Interviewer: A phenylalanine on a loop is the landmark of this site, on a TfoX N-terminal domain-containing protein from a Cytophagales bacterium.

The target is: MTSPSEVLASIAEQQPDVYKLGKTFGNPCLKLVSTNKVPVMAREASIVLKLPQETINMLLKEEGNRMYIPMTGKPMKEWLEVPDTYAHRWEALIGEATAFIQTS

The starting nanobody is: QVQLVESGGGLVQAGGSLRLSCAASGRSISTYVMGWFRQAPGKERDIVAAISPDGRNTYYADSVKGRFTISRDNAKNTVYLQMNSLKPEDTAVYYCNAENLDFRTGKLEDSWGQGTQVTVSS

In silico complex, binder last:
Amino acid sequence: MTSPSEVLASIAEQQPDVYKLGKTFGNPCLKLVSTNKVPVMAREASIVLKLPQETINMLLKEEGNRMYIPMTGKPMKEWLEVPDTYAHRWEALIGEATAFIQTS
Amino acid sequence: QVQLVESGGGLVQAGGSLRLSCAASGRSISTYVMGWFRQAPGKERDIVAAISPDGRNTYYADSVKGRFTISRDNAKNTVYLQMNSLKPEDTAVYYCNAENLDFRTGKLEDSWGQGTQVTVSS
């Protein structure tokens, strides 16, 4: 099983015109080259993504997906934490998050 | 733009203590998550500690937990790292970081200091 950080690093390596690898508080993340926006960050066993609310509502019906709570302690709208039990979906979700954040 | 300047680094014997300071200017740090990171030669820059804008939530890497304490004084626009029981493996350049991820837009604003060297001799 490829770790969350390895998935992000691989995507940035494969698509260097779109993404650059970065960090938020030591967590690997992808930054869009064009805007410096962050569609996704990696945690030890999950990724956190900015997604449309309708996508989040559907994913929250599945066990383990949860609203992201940053260090400030408040759940953030449009940010979902997706555990590695769903790692097979991560690349597709990252693409959706990327498309979403560019229209935000 | 927030500017960050670290101080307090130096050479210390194992078991000793140092207190790092990070003076911010240009903008208040009261809305930023502040952090300390370190980078040893040939290694990636790794998080050491972080503290929420209001100071109520902290994070520590396992390797420093119980030995290091992060704190902030928003009135003085300054962040501190108290480092106790220092070990040779704590030797690194220590960087102060201010980050604000705007969760509404996804835009990341971050700033880094130039770093301060900490060397722990055995």

How do they meet?

Designer: All structures and outcomes here are computed predictions, with nothing measured. Numbering is sequential along each chain, not by antibody convention. That phenylalanine, target F25, touches binder V33, F37, I47 and E99. The binder's CDR2 loop rests on target M71 and T72, while CDR3 forms backbone hydrogen bonds to target N36, V38, K50 and W79. Each variant is compared with the baseline, the best design so far.

Interviewer: What do the binder mutations A50→M and E99→L do?

Designer: The variant is far inferior by the score. Binder A50 touched target M71, and E99 lay against target T24 and F25, hydrogen-bonding to the F25 backbone. Leucine's side chain cannot make that bond and methionine needs more room, but no reliable pose emerges to separate these possibilities.

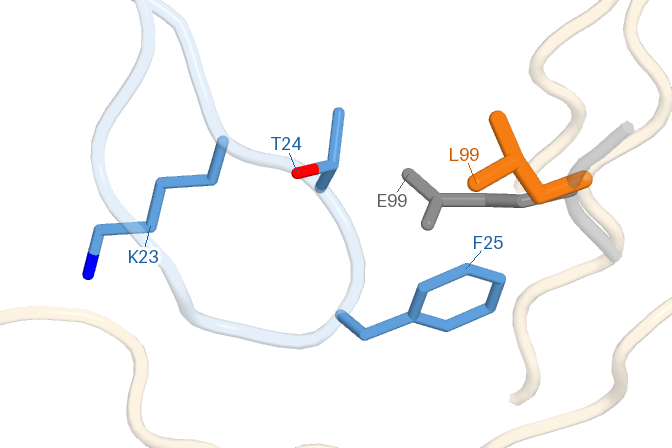
E99→L laid onto the earlier pose near target K23, T24 and F25, with the old side chain gray, the new orange and target residues blue. Dashes in these pictures mark polar contacts in a single prediction; the text counts only contacts that most of the models share.

Interviewer: And S52→W with E99→W?

Designer: Also far inferior. Binder S52 sat against target M71 and E99 against F25, and now the nanobody has no trustworthy placement. Two tryptophans may be too bulky here.

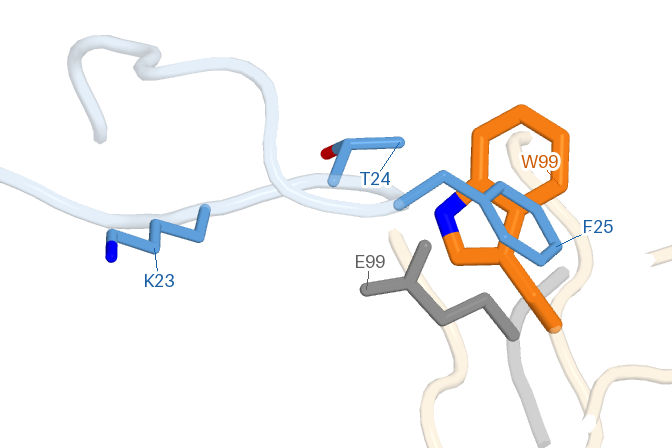
E99→W beside target K23, T24 and F25.

Interviewer: What about R104→T and G106→N in CDR3?

Designer: By the score, that pair is far inferior. The original residues bonded through their backbones to target K50 and V38, respectively, and the variant has no dependable pose. New side chains can alter a loop's shape, which might misalign those bonds.

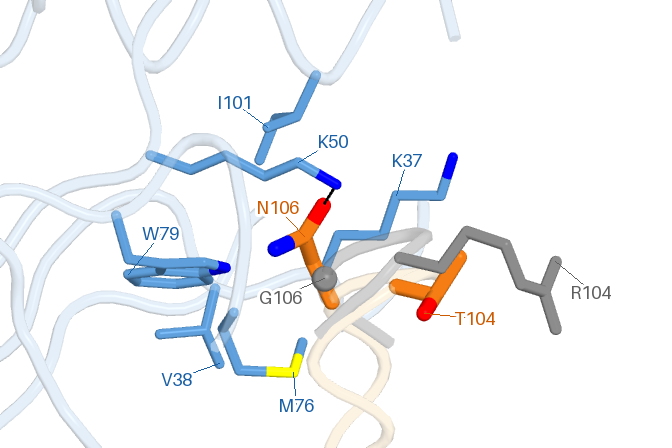
R104→T and G106→N near target K37, V38 and K50.

Interviewer: How does E99→T with F103→Q fare?

Designer: It is superior and becomes the baseline. Binder T99 still touches target F25 but gives up the hydrogen bond and the T24 contact. Where F103 leaned on target Y68, P70, M76 and W79, Q103 keeps the M76 contact and its backbone bond to W79, adding hydrogen bonds to K50 and the K77 backbone. Binder L101 gains target F25 and W79, while I47 loses F25. A polar residue may suit 103, though either mutation could be responsible.

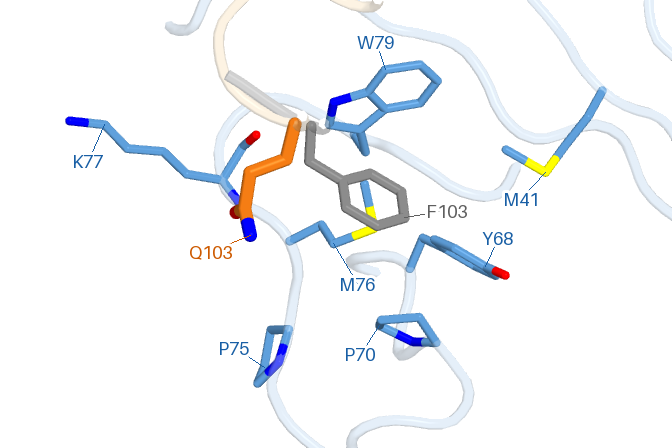
F103→Q among target Y68, P70, M76, K77 and W79.

Interviewer: From there, G106→T and L108→P?

Designer: The result is far inferior. Binder G106 paired backbone to backbone with target V38, and L108 covered T24 and V38; no convincing arrangement replaces this. Threonine and proline both restrict the backbone, perhaps preventing the shape this stretch needs.

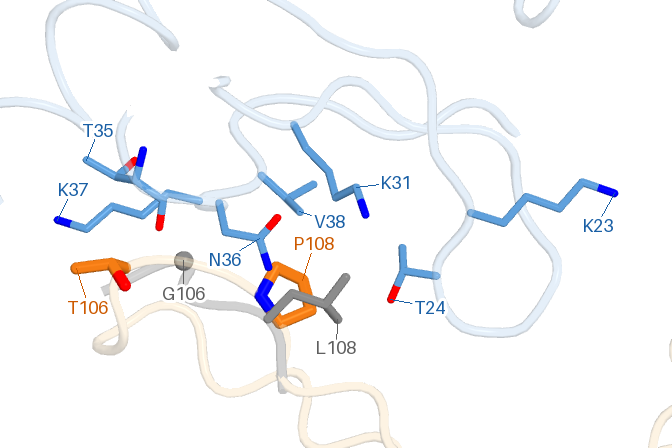
G106→T and L108→P laid onto the earlier pose near target T24, N36 and V38.

Interviewer: What does Q103→E do alone?

Designer: It is superior by the score and carries forward. Binder E103 retains glutamine's hydrogen bonds and the contact with target M76, and now also rests against K77. A negative charge plausibly suits that lysine's neighborhood, although no salt bridge between them is predicted.

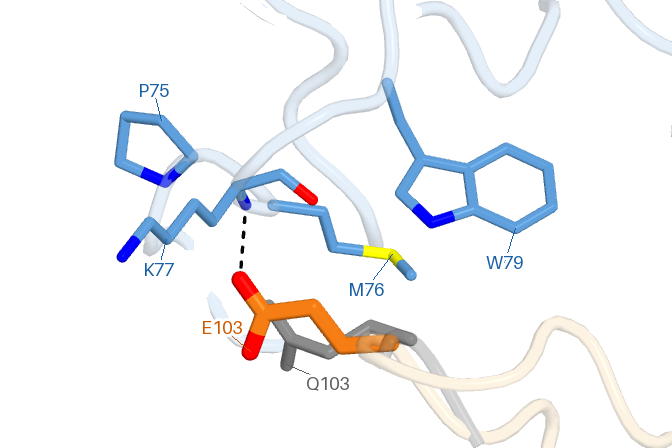
Q103→E beside target M76, K77 and W79.

Interviewer: And next door, D102→Y?

Designer: That variant is superior, so Y102 joins the baseline. Both aspartate and tyrosine only graze target W79, and binder N57 loses its packing against target M71. The contacts do not explain the gain.

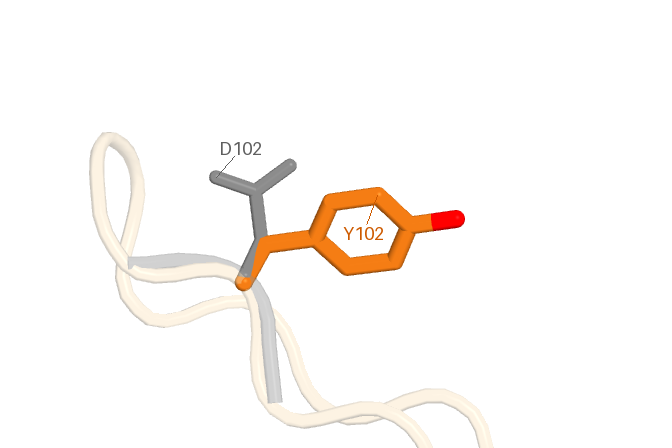
D102→Y, with no target residue close enough to be drawn.

Interviewer: What happens with T105→L and L108→V?

Designer: They come out far inferior. Binder T105 only brushed target K37, K50, I101 and S104, while L108 touched T24 and V38 and bonded to N36. With no credible pose, I can only suggest that valine reaches too little or leucine crowds position 105.

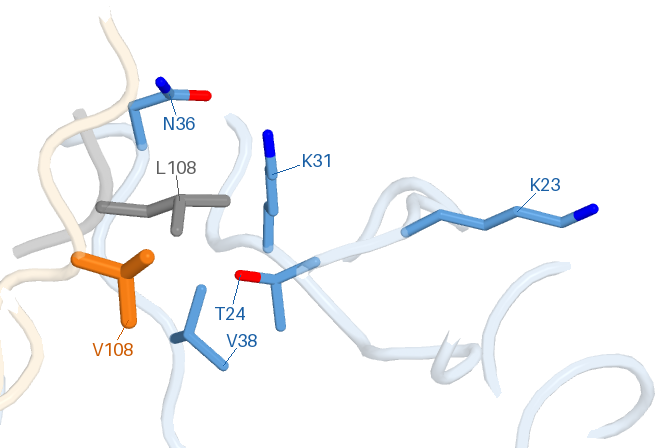
L108→V near target T24, N36 and V38.

Interviewer: In CDR2, how about Y59→R?

Designer: It is about level by the score, and Y59 stays. Arginine settles against target M71, which tyrosine hardly reached, but the added contact brings no clear predicted benefit.

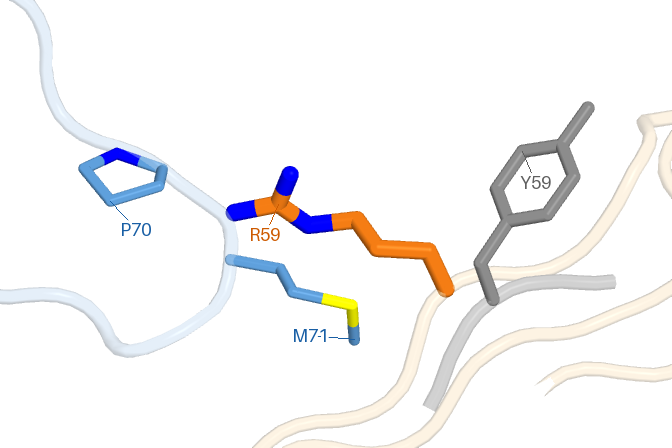
Y59→R beside target P70 and M71.

Interviewer: And P53→L together with N57→I?

Designer: This pair is inferior. Binder L53 loses proline's contact with target T72. I57 touches M71 and T72 but lacks asparagine's hydrogen bond to the M71 backbone. The new nonpolar contact apparently fails to repay those losses.

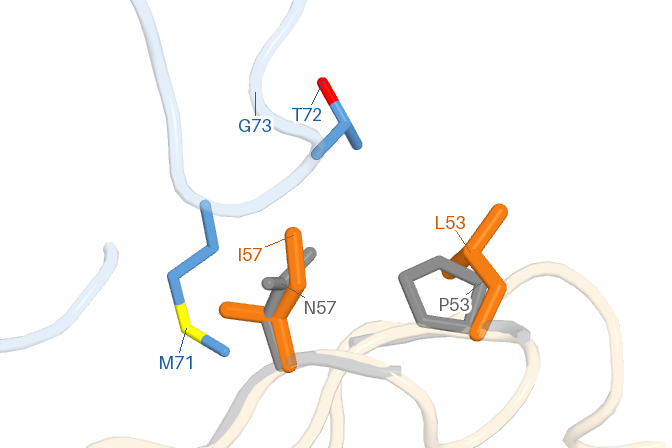
P53→L and N57→I by target M71, T72 and G73.

Interviewer: What comes of T105→K?

Designer: A far inferior variant, with no reliable pose. The binder's threonine sat at the fringe of target K37 and K50, so a long, positive side chain may meet repulsion or crowding. Even a lightly touching position can be sensitive.

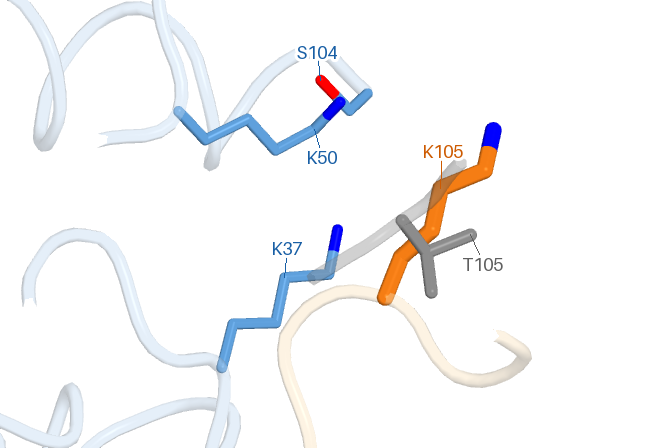
T105→K laid onto the earlier pose near target K37, K50 and S104.

Interviewer: How do V33→N in CDR1 and N100→L in CDR3 compare?

Designer: Together they are superior by the score, and both are kept. Binder N33 touches target F25 as valine did, and position 100 has no stable target contact before or after. Binder N97 newly reaches F25, so the effect may be an indirect adjustment around that ring, from either mutation.

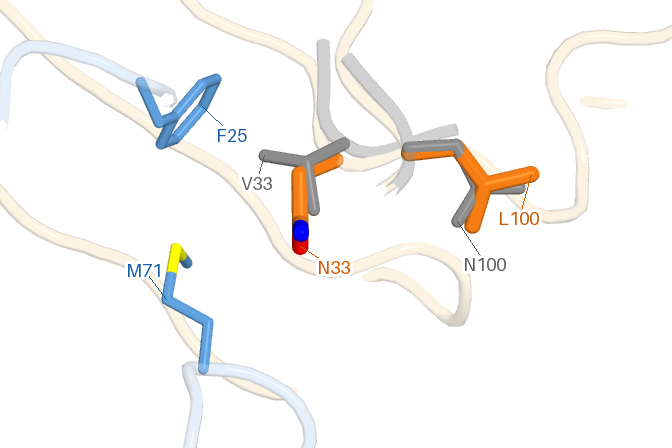
V33→N and N100→L with target F25 and M71.

Interviewer: What about G35→F with R104→T?

Designer: That is far inferior to the baseline. Binder F35 presses on target F25, which glycine scarcely met, L101 gains F25 too, and T104 keeps the backbone bond to target K50. However, binder A50, S52 and P53 lose their respective contacts with target F25, M71 and T72. The added ring may displace CDR2, though losing arginine could also matter.

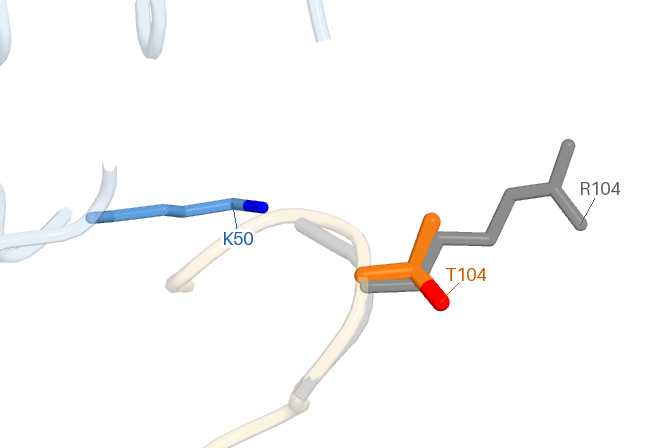
R104→T beside target K50.

Interviewer: And N33→T plus E103→Y?

Designer: By the score, far inferior. Binder T33 still touches target F25. Y103 keeps the backbone bonds and recovers the aromatic contacts with target Y68, P70 and W79, but loses both the contact and the hydrogen bond with K77. Elsewhere, binder N97 loses target F25 and N57 regains packing on M71. Engaging K77 may matter more than aromatic packing, but the mutations are not separated.

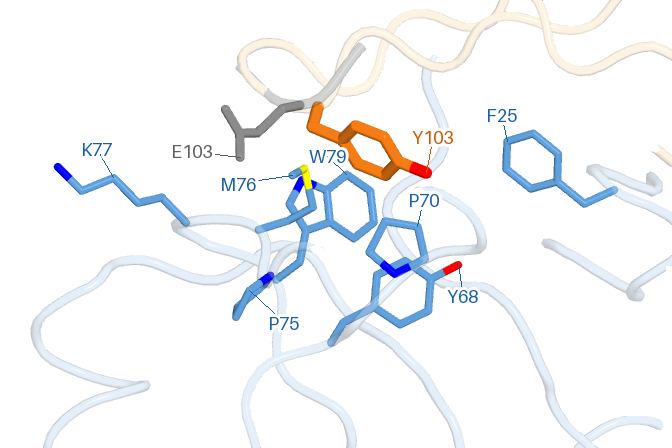
E103→Y among target Y68, P70, M76, K77 and W79.

Interviewer: Where do T105→S and L108→R land?

Designer: They are far inferior, and the nanobody cannot be placed with confidence. Arginine puts a charge where binder L108 met target T24 and V38, a plausible mismatch. Serine also removes a methyl group near target K37 and K50.

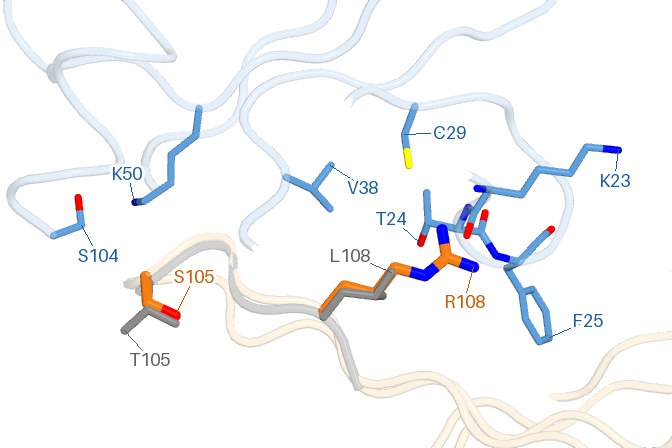
T105→S and L108→R laid onto the earlier pose near target T24, V38 and K50.

Interviewer: What does T99→W do by itself?

Designer: It proves inferior, so threonine stays. Tryptophan still touches target F25, and binder Y59 gains that contact, but N33 and N97 lose it. The large ring seems to disturb its neighbors' fit.

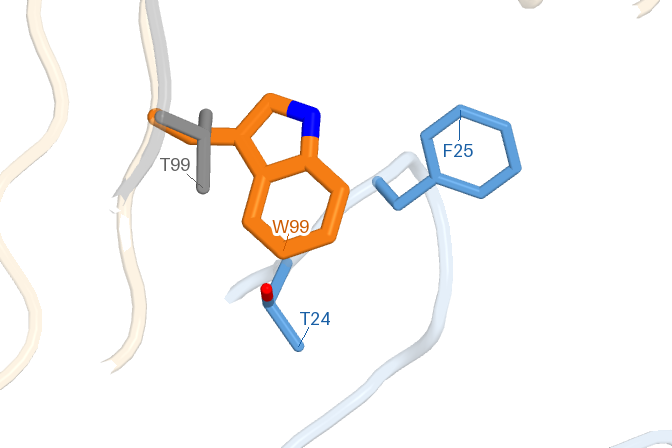
T99→W beside target T24 and F25.

Interviewer: And N33→D with G106→Y?

Designer: The variant is far inferior by the score. Binder N33 touched target F25 and G106 bonded to V38; now no dependable pose is found. A charge beside the ring, or bulk in place of glycine, could account for it.

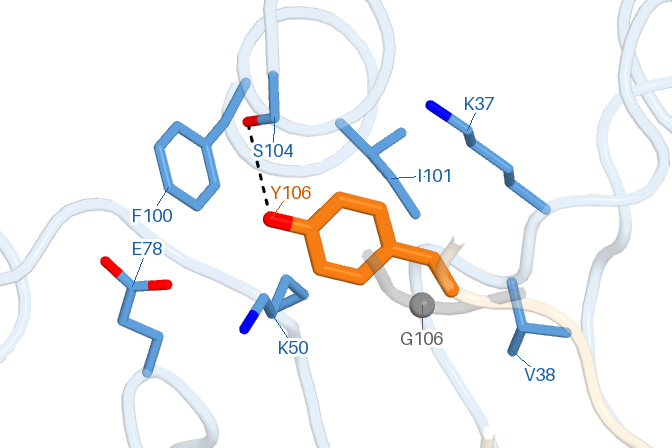
G106→Y near target K37, V38 and K50.

Interviewer: Which design is best overall?

Designer: The one carrying V33→N, E99→T, N100→L, D102→Y and F103→E. It is far superior to the start by the score, with moderate confidence in its predicted interface.

Its sequence is: QVQLVESGGGLVQAGGSLRLSCAASGRSISTYNMGWFRQAPGKERDIVAAISPDGRNTYYADSVKGRFTISRDNAKNTVYLQMNSLKPEDTAVYYCNATLLYERTGKLEDSWGQGTQVTVSS

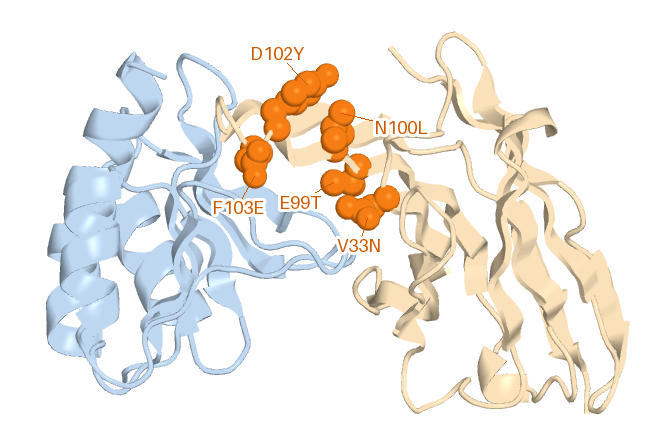
The final complex, target pale blue and binder pale orange, with side chains that differ from the start as orange spheres.

Interviewer: So what does this target want from a binder?

Designer: The predictions favor surrounding target F25 with binder N33, F37, I47, A50, N97 and T99, with compact threonine preferred over tryptophan at 99. Nearby, binder E44 forms a salt bridge with target K23. In CDR2, they favor keeping S52, P53 and the hydrogen-bonding N57 against target M71 and T72.

In CDR3, they favor glutamate at 103 beside target K77, leucines at 101 and 108 on target V38, and backbone bonds from E103, R104 and G106 to target W79, K50 and V38. Tyrosine is preferred to aspartate at binder 102, for no visible reason. They disfavor lysine at 105 and extra bulk around target F25. Every variant that alters binder R104, T105, G106 or L108 is far inferior, so those look best left alone, although only T105 has a single mutation to show it.